User: Which surface does this minibinder cover on its target, a bacterial nucleotidyltransferase domain-containing protein?

Target: MTDLSITPDDLAVCRRSAQRLREQDREAEVARRAETWRLACVAAGLLRERFDATRVVVFGSLADQERSFTRWSDVDIAAWGISPADTFRALGAVMDISDAPLVNLVDVNTCTASLLETIERDGIDV

Starting binder: SRRRRRRRRLERLYRRQKRRLKRVYEEGMEIIDAAVSQVDDEEEKEEAYEDLSSKFQDILYELSSEMRKEIKKEEQ

Computed backbone of the complex, before any changes:
């Protein structure tokens, strides 16, 4: 007769495996955040050197440790000081830095007041 | 495995969305350049460029936002 129920030993094995997967997921998120911060610094350097940005701020999920940061989370960057004549080209250059994650650029001179308040409140200078 | 197949689907979806975003950007640049080239006065050129680029930035931000929602739906 085949035992169709889960034994205490089977349950224990499954619990340990689930715990290892959760710990691996946590470690992967920490590493992903670290690598993504490096990418944000590359973007900030590009914005300063090619587009004369005077201030660059990371906001959104990368800036908030309370939010999950998955493999598919975006990088949200705000910039000050970019000439209106260059802003759209700056967006294109930042988009080309990475296939994944996608890097989004917000020009603070044209964003909504509500978004600017969020950026100023929660963002991290780069 | 099931986790690996889901990751591949998400990767394909993300790449497709990135290509769409880039295409809209390129079309926007072409439209802006064409419109601005028809204006002689430098101040009017700058105003036209700023106005059009703001509109296209809004379109791209909205598209990126929809992409983010679609990715979240697939992650479930």
């Amino acid at each position: 007769m085949t035992d169709l129920s889960i034994t205490p030993d089977d349950l224990a094995v499954c619990r340990r495996s689930a715990q290892r997967l959760r710990e691996q997921d946590r470690e992967a998120e920490v590493a992903r955040r670290a690598e993504t911060w490096r990418l944000a610094c590359v973007a900030a350097g590009l914005l300063r050197e090619r587009f004369d940005a005077t201030r660059v701020v990371v906001f959104g999920s990368l800036a908030d440790q309370e939010r999950s940061f998955t493999r598919w989370s975006d990088v949200d960057i705000a910039a000050w000081g970019i000439s209106p004549a260059d802003t759209f080209r700056a967006l294109g250059a930042v988009m080309d830095i990475s296939d994944a994650p996608l890097v989004n650029l917000v020009d603070v001179n044209t964003c909504t007041a509500s978004l600017l308040e969020t950026i100023e409140r929660d963002g991290i200078d780069v | 495995s099931r986790r690996r197949r889901r990751r591949r689907r998400l990767e394909r979806l993300y790449r497709r969305q990135k290509r769409r975003l880039k295409r809209v950007y390129e079309e926007g640049m072409e439209i802006i350049d064409a419109a601005v080239s028809q204006v002689d006065d430098e101040e009017e050129k700058e105003e036209a460029y700023e106005d059009l680029s703001s509109k296209f930035q809004d379109i791209l931000y909205e598209l990126s936002s929809e992409m983010r929602k679609e990715i979240k739906k697939e992650e479930q």

Model: The binder's two helices cover a target helix bearing Phe88, Leu91 and Met95, the neighboring stretch around Leu102 and Asn104, and a loop carrying Arg71, Trp72 and Asp74. All structures and outcomes here are computed, and none has been checked by experiment. Each variant is compared with the parent sequence, meaning the best design so far.

User: What does Arg7Glu do in the binder's first helix?

Model: Arg7 lies against target Arg71, putting two positive charges together. The substitution is predicted to boost binding greatly and enters the parent sequence. Glu7 forms a salt bridge with Arg71, and relief of the repulsion probably explains much of the gain.

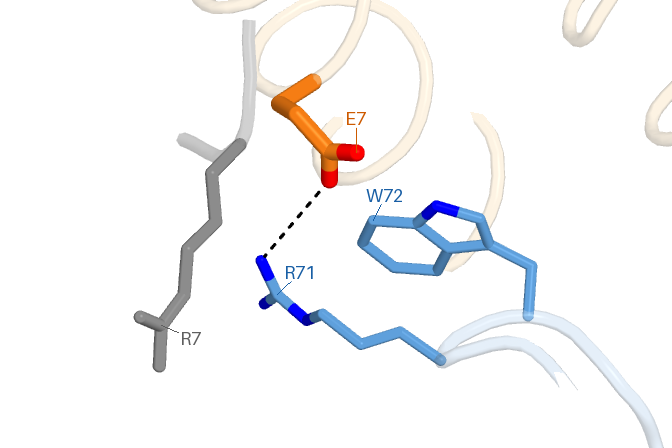
Arg7Glu beside target Arg71 and Trp72, with the old side chain gray, the new one orange and target residues blue. Dashes in these pictures mark polar contacts in a single prediction; the description keeps to bonds found in a majority of the models.

User: What about Arg3Leu/Glu7Arg/Lys18Trp?

Model: Arg3 and Glu7 pair with target Asp25 and Arg71, while Lys18 touches target Leu102 and hydrogen-bonds to the backbone of Ser98 and Asp99. This variant is computed to be highly unfavorable. Trp18 reaches target Met95, Ser98 and Asp99, but both salt bridges disappear. The restored repulsion at position 7 likely contributes.

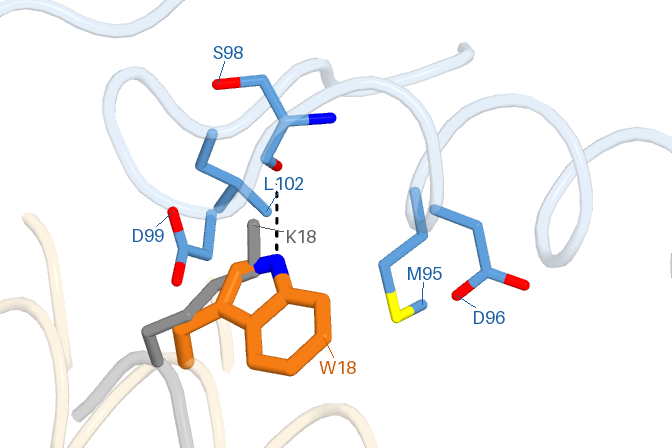
Lys18Trp with target Met95, Asp96, Ser98, Asp99 and Leu102.

User: And Leu10Val?

Model: Leu10 rests on target Trp72. Valine is predicted to be tolerated, without a gain, so leucine stays. The smaller side chain still meets the ring, which may suffice, although binder contacts with target Arg71 and Arg89 are lost elsewhere.

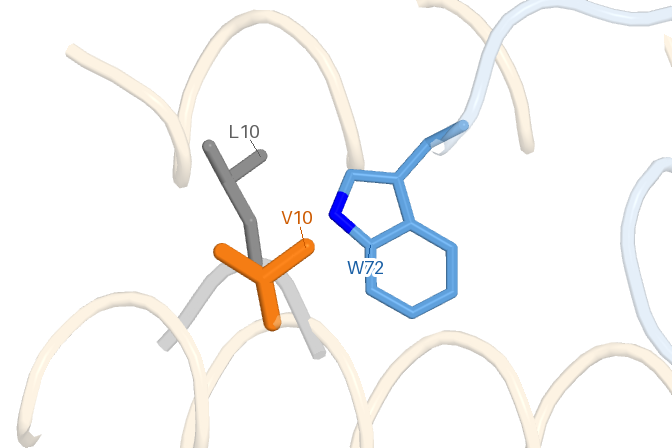
Leu10Val next to target Trp72.

User: How does Tyr61Leu fare in the second helix?

Model: Tyr61 lies against target Val106 and Leu115. The substitution is expected to reduce affinity. Leu61 only grazes Val106, suggesting that it lacks the ring's reach across this hydrophobic patch.

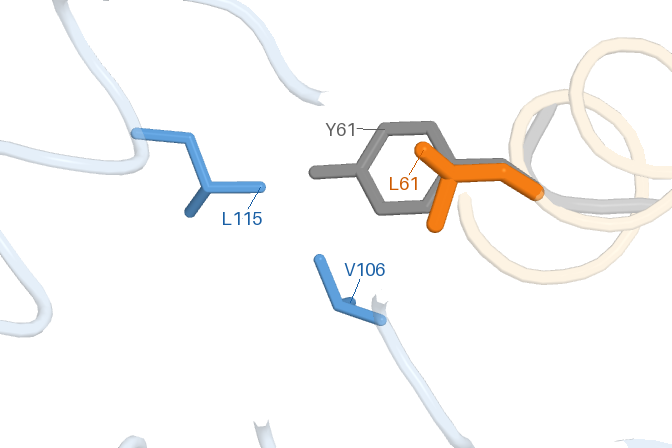
Tyr61Leu with target Val106 and Leu115.

User: What happens with Glu75Lys?

Model: Glu75, near the binder's end, hydrogen-bonds to target Thr70 and touches Trp72. The charge reversal is predicted to be severely damaging. The variant cannot be placed reliably, so its contacts are unknown, but lysine may be a poor match for a target loop that already carries Arg67 and Arg71.

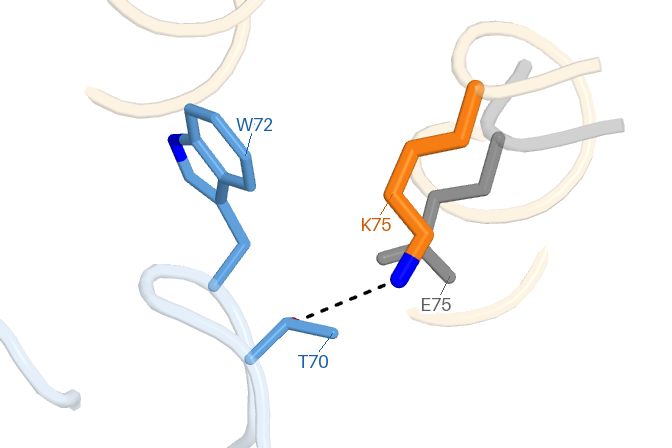
Glu75Lys with target Thr70 and Trp72.

User: What of Leu10Trp/Lys22Arg/Met29Tyr?

Model: The original first-helix residues touch target Trp72, Met95 and Phe88, respectively. Together, the substitutions are predicted to diminish binding sharply. No dependable arrangement of the complex emerges. Three larger side chains could crowd the interface, but none can be singled out.

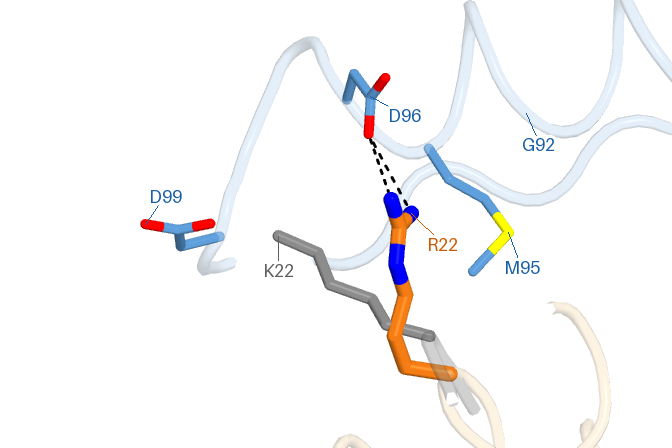
Lys22Arg with target Gly92, Met95, Asp96 and Asp99.

User: How about Ile71Gln?

Model: Ile71 meets target Trp72 from the second helix. Glutamine is expected to reduce affinity substantially. It leaves the ring and merely brushes target Asp74, while binder Leu21 and Tyr25 also lose contacts. A polar amide is probably a poor replacement for a hydrocarbon surface against tryptophan.

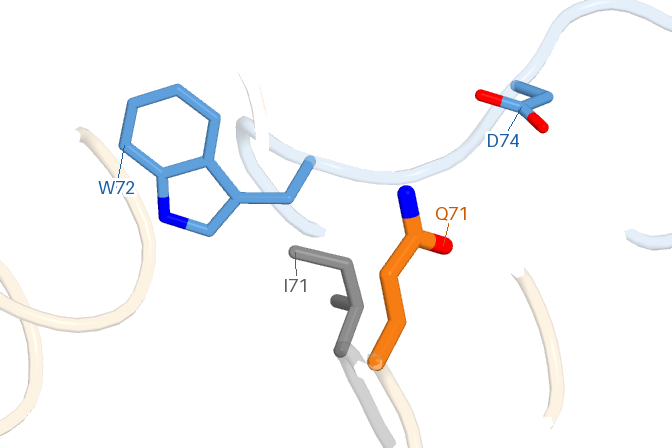
Ile71Gln with target Trp72 and Asp74.

User: What does Tyr49Arg change?

Model: Tyr49, in the second helix, touches target Ala85 and Arg89 and hydrogen-bonds to both, to Ala85 through its backbone. Arginine is computed to be favorable and joins Glu7 in the parent sequence. Arg49 keeps only the packing against Ala85, but binder Glu50 now reaches that residue too, and binder Gln57 gains hydrogen bonds to target Thr87 and the Leu105 backbone. The benefit may come from how this helix settles, despite some lost first-helix contacts.

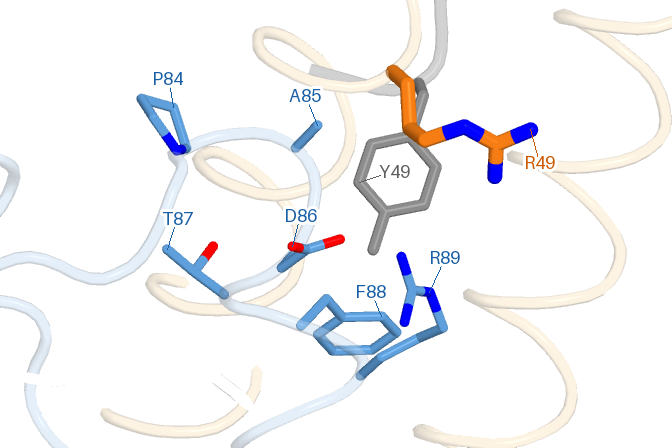
Tyr49Arg with target Pro84 through Arg89.

User: And Tyr25Ile?

Model: Tyr25, in the first helix, covers target Phe88 and Gly92. Isoleucine is predicted to diminish binding. It touches target Leu91 instead, and although neighbors gain contacts with target Met95, others with Ala85, Phe88 and Arg89 vanish. A broad ring may better fill the space over glycine, which has no side chain.

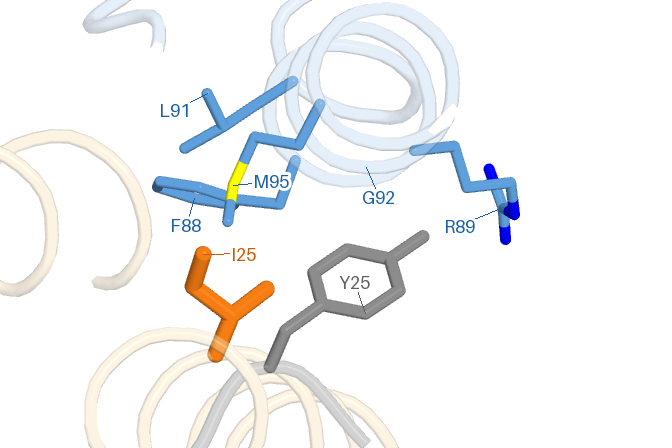
Tyr25Ile with target Phe88, Arg89, Leu91, Gly92 and Met95.

User: What is the prediction for Lys18Phe/Gln57Trp/Ser64Tyr?

Model: All three original residues hydrogen-bond to the target: Lys18 to the backbone of Met95 and Ser98, Gln57 to Thr87 and the Leu105 backbone, and Ser64 to Asn104. The combination is computed to be strongly unfavorable. Its placement is uncertain, plausibly because bulky rings replace several polar links at once.

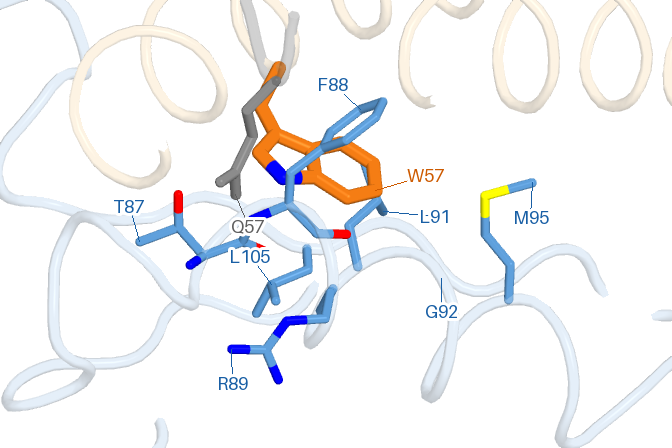
Gln57Trp near target Thr87, Phe88, Leu91 and Leu105, with the variant overlaid on the parent's pose.

User: What about Ile32Val?

Model: Ile32 touches target Phe88 from the first helix. Valine is predicted to be very damaging. It makes no consistent target contact, and binder Gln57 loses its hydrogen bond to target Thr87. Isoleucine's one extra carbon appears necessary to reach the ring.

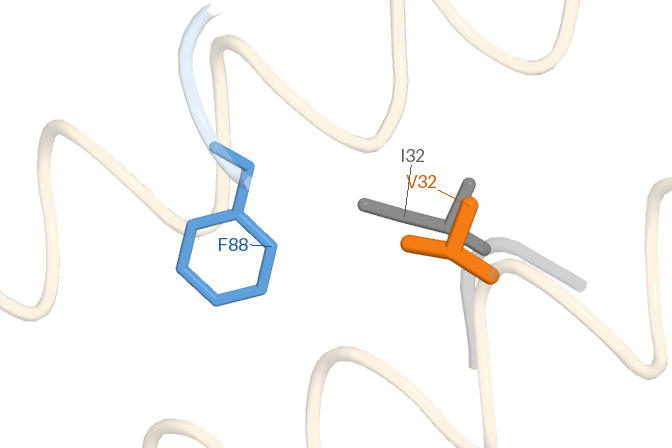
Ile32Val beside target Phe88.

User: How does Lys18Arg/Tyr25Trp/Tyr61Leu compare?

Model: Lys18 contacts target Met95, Ser98 and Leu102, Tyr25 covers target Phe88 and Gly92, and Tyr61 meets target Val106 and Leu115. The variant is expected to enhance affinity, and all three substitutions carry forward. Arg18 keeps the backbone bond to Met95 and forms a salt bridge with target Asp99. Trp25 spans Phe88, Gly92 and Met95 and hydrogen-bonds to the Phe88 backbone, while Leu61 has no stable partner. Since Tyr61Leu alone is computed to be unfavorable in an earlier parent, the other two may outweigh it, though their shares cannot be separated.

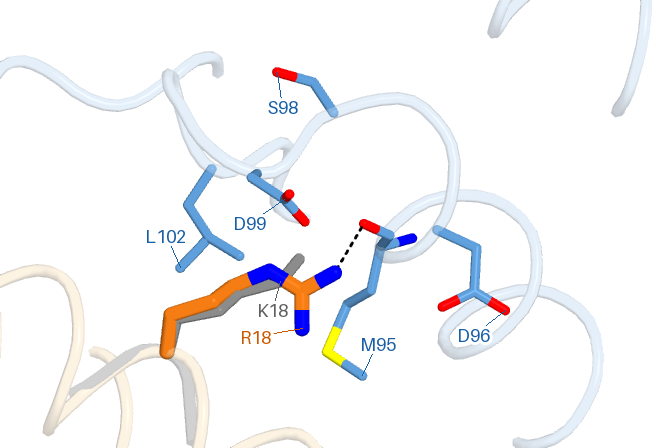
Lys18Arg with target Met95, Asp96, Ser98, Asp99 and Leu102.

User: What happens with Glu7Asn?

Model: Glu7 holds the salt bridge to target Arg71. Asparagine is predicted to leave binding about the same, so glutamate stays. Asn7 only skims target Arg71 and Trp72, which suggests that avoiding a positive charge here matters more than forming the bridge.

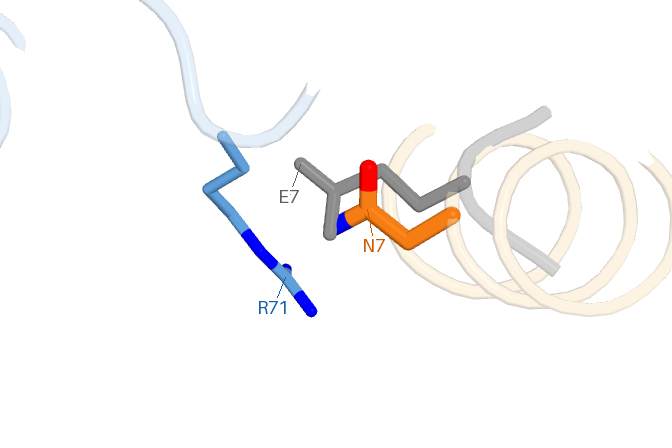
Glu7Asn beside target Arg71.

User: And Arg3Thr/Leu10Lys/Tyr14Phe?

Model: Arg3 pairs with target Asp25, and Leu10 and Tyr14 lie against target Trp72. Tyr14 also touches target Ala100 and hydrogen-bonds to Asp74 and the Leu102 backbone. This set is computed to be unfavorable. Lys10 and Phe14 preserve the packing, but the salt bridge and the hydroxyl's bonds are gone, and binder Glu75 loses its hold on the target loop. Any of these losses could contribute.

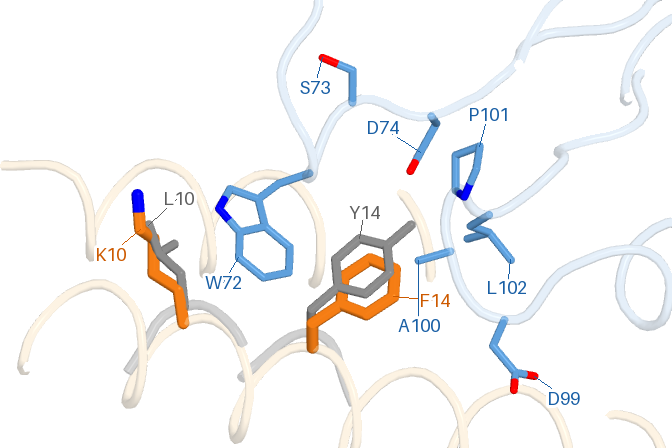
Tyr14Phe and Leu10Lys near target Trp72, Asp74, Ala100 and Leu102.

User: What does Glu11Ile/Arg18His/Glu46Tyr do?

Model: Glu11 touches target Trp72, Arg18 bonds to target Met95 and Asp99, and Glu46 grazes target Ser83 and Ala85. The variant is expected to reduce affinity greatly. The binder sits differently, with Ile11 on target Phe59, His18 against target Leu91, Leu105 and Val106, and Tyr46 without a lasting contact. Losing the arginine's links may encourage this shift, but the substitutions are not separated.

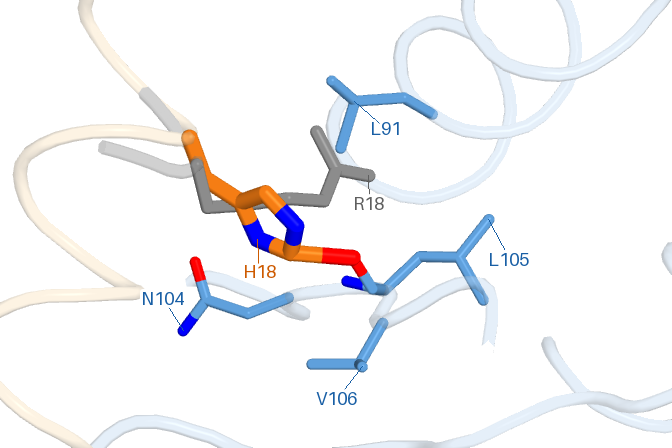
Arg18His near target Leu91, Asn104, Leu105 and Val106, with the parent binder overlaid on the variant's pose.

User: How about Asp33Glu?

Model: Asp33, in the first helix, has no regular contact with the target. The substitution is computed to be neutral and is not kept. Glu33 also finds no partner and has the same charge, which likely explains the lack of change.

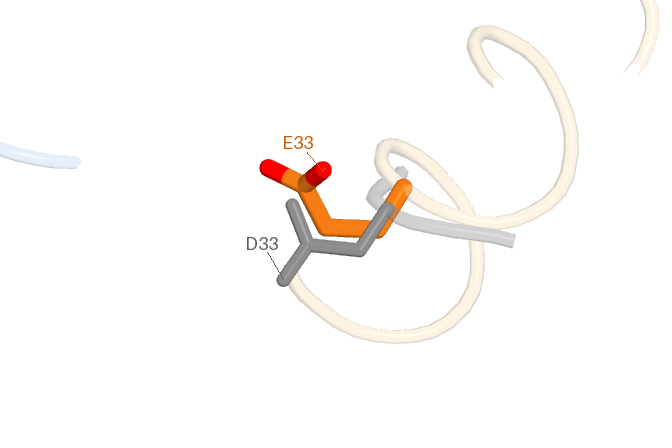
Asp33Glu, with no target residue near enough to draw.

User: What about Trp25Ile/Glu50Phe/Gln57Leu?

Model: Trp25 covers target Phe88, Gly92 and Met95, Glu50 touches target Pro84 and Ala85, and Gln57 hydrogen-bonds to target Thr87. The combination is predicted to diminish binding severely. There is no trustworthy pose to inspect. Losing the ring at position 25 may contribute, as Tyr25Ile suggests, but so may the other two changes.

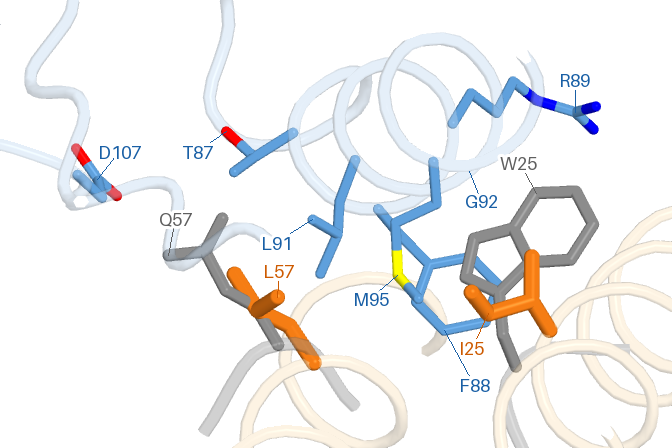
Trp25Ile and Gln57Leu near target Thr87, Phe88, Leu91, Gly92 and Met95.

User: And Glu46Asp?

Model: Glu46, in the second helix, lightly touches target Ser83 and Ala85. Aspartate is predicted to be tolerated, and the parent sequence is unchanged. Asp46 still brushes Ala85, so this edge position probably contributes little. Binder Tyr14 loses its bond to target Asp74 at no apparent cost.

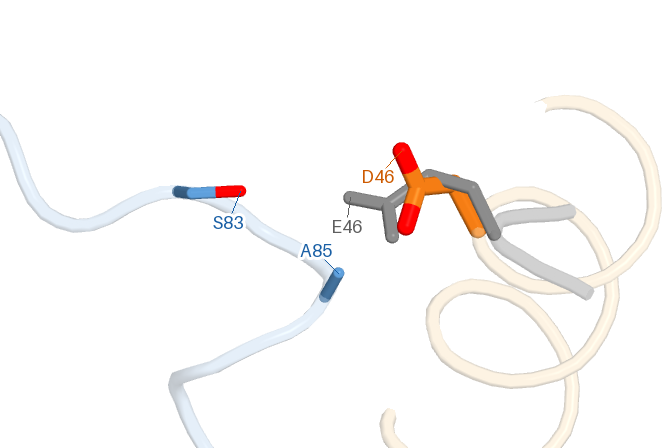
Glu46Asp with target Ser83 and Ala85.

User: What does Leu60Trp do?

Model: Leu60 meets target Phe88 and Leu91 from the middle of the second helix. Tryptophan is predicted to be advantageous and is kept. It retains both contacts and extends to target Met95, Leu102 and Asn104, probably filling this largely hydrophobic surface more completely. Binder Met29, Gln57 and Leu61 also gain contacts, although Tyr14 loses its bond to target Asp74 and Arg18 its salt bridge to target Asp99.

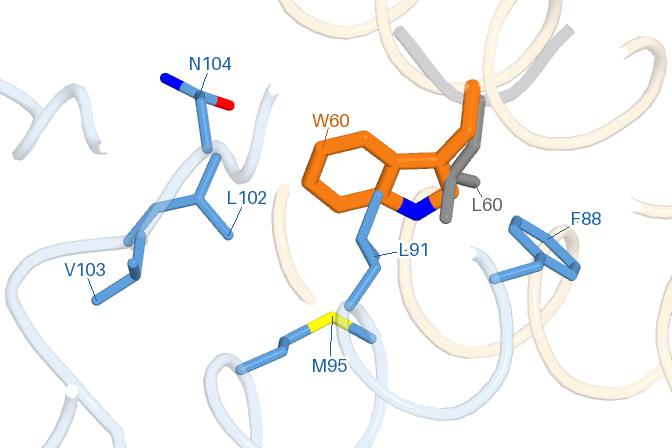
Leu60Trp with target Phe88, Leu91, Met95, Leu102, Val103 and Asn104.

User: Which design is best overall, and what does this target want from a binder?

Model: The best carries Arg7Glu/Lys18Arg/Tyr25Trp/Tyr49Arg/Leu60Trp/Tyr61Leu. Its interface is modelled with confidence, and the substitutions together are predicted to boost binding greatly over the start.

Final binder: SRRRRRERRLERLYRRQRRRLKRVWEEGMEIIDAAVSQVDDEEEKEEAREDLSSKFQDIWLELSSEMRKEIKKEEQ

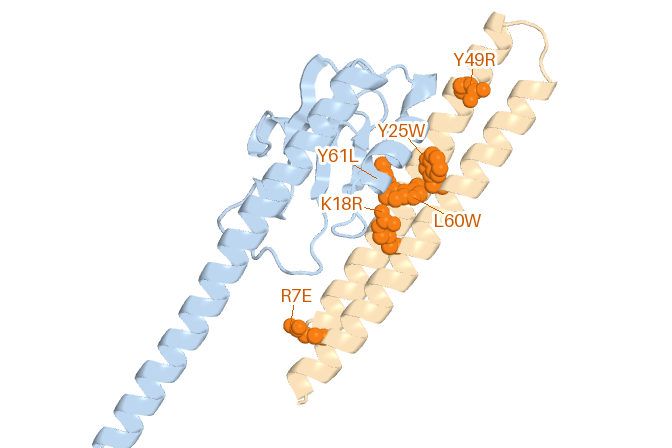
The whole final complex, with the target pale blue, the binder pale orange and side chains that differ from the start as orange spheres.

The predictions favor broad hydrophobic coverage of target Phe88, Leu91, Gly92 and Met95, with large aromatic rings at binder positions 25 and 60 and the full reach of isoleucine at 32. Around target Trp72, they favor hydrophobic Ile71 and acidic Glu75 on the binder, while position 10 accepts leucine or valine.

Polar links surround these patches. The favored design keeps hydrogen bonds from binder Tyr14, Arg18, Gln57 and Ser64, although the evidence for each comes only from combined substitutions. Arginine is preferred to tyrosine at 49, and position 7 suits an acidic or neutral polar side chain facing target Arg71. Conservative changes at binder positions 33 and 46 make little difference.

The predictions argue against positive charge at binder position 7 or 75, a polar residue at 71, smaller side chains at 25 or 32, leucine at 61 as a lone change, and replacing several hydrogen-bonding residues with bulky rings at once.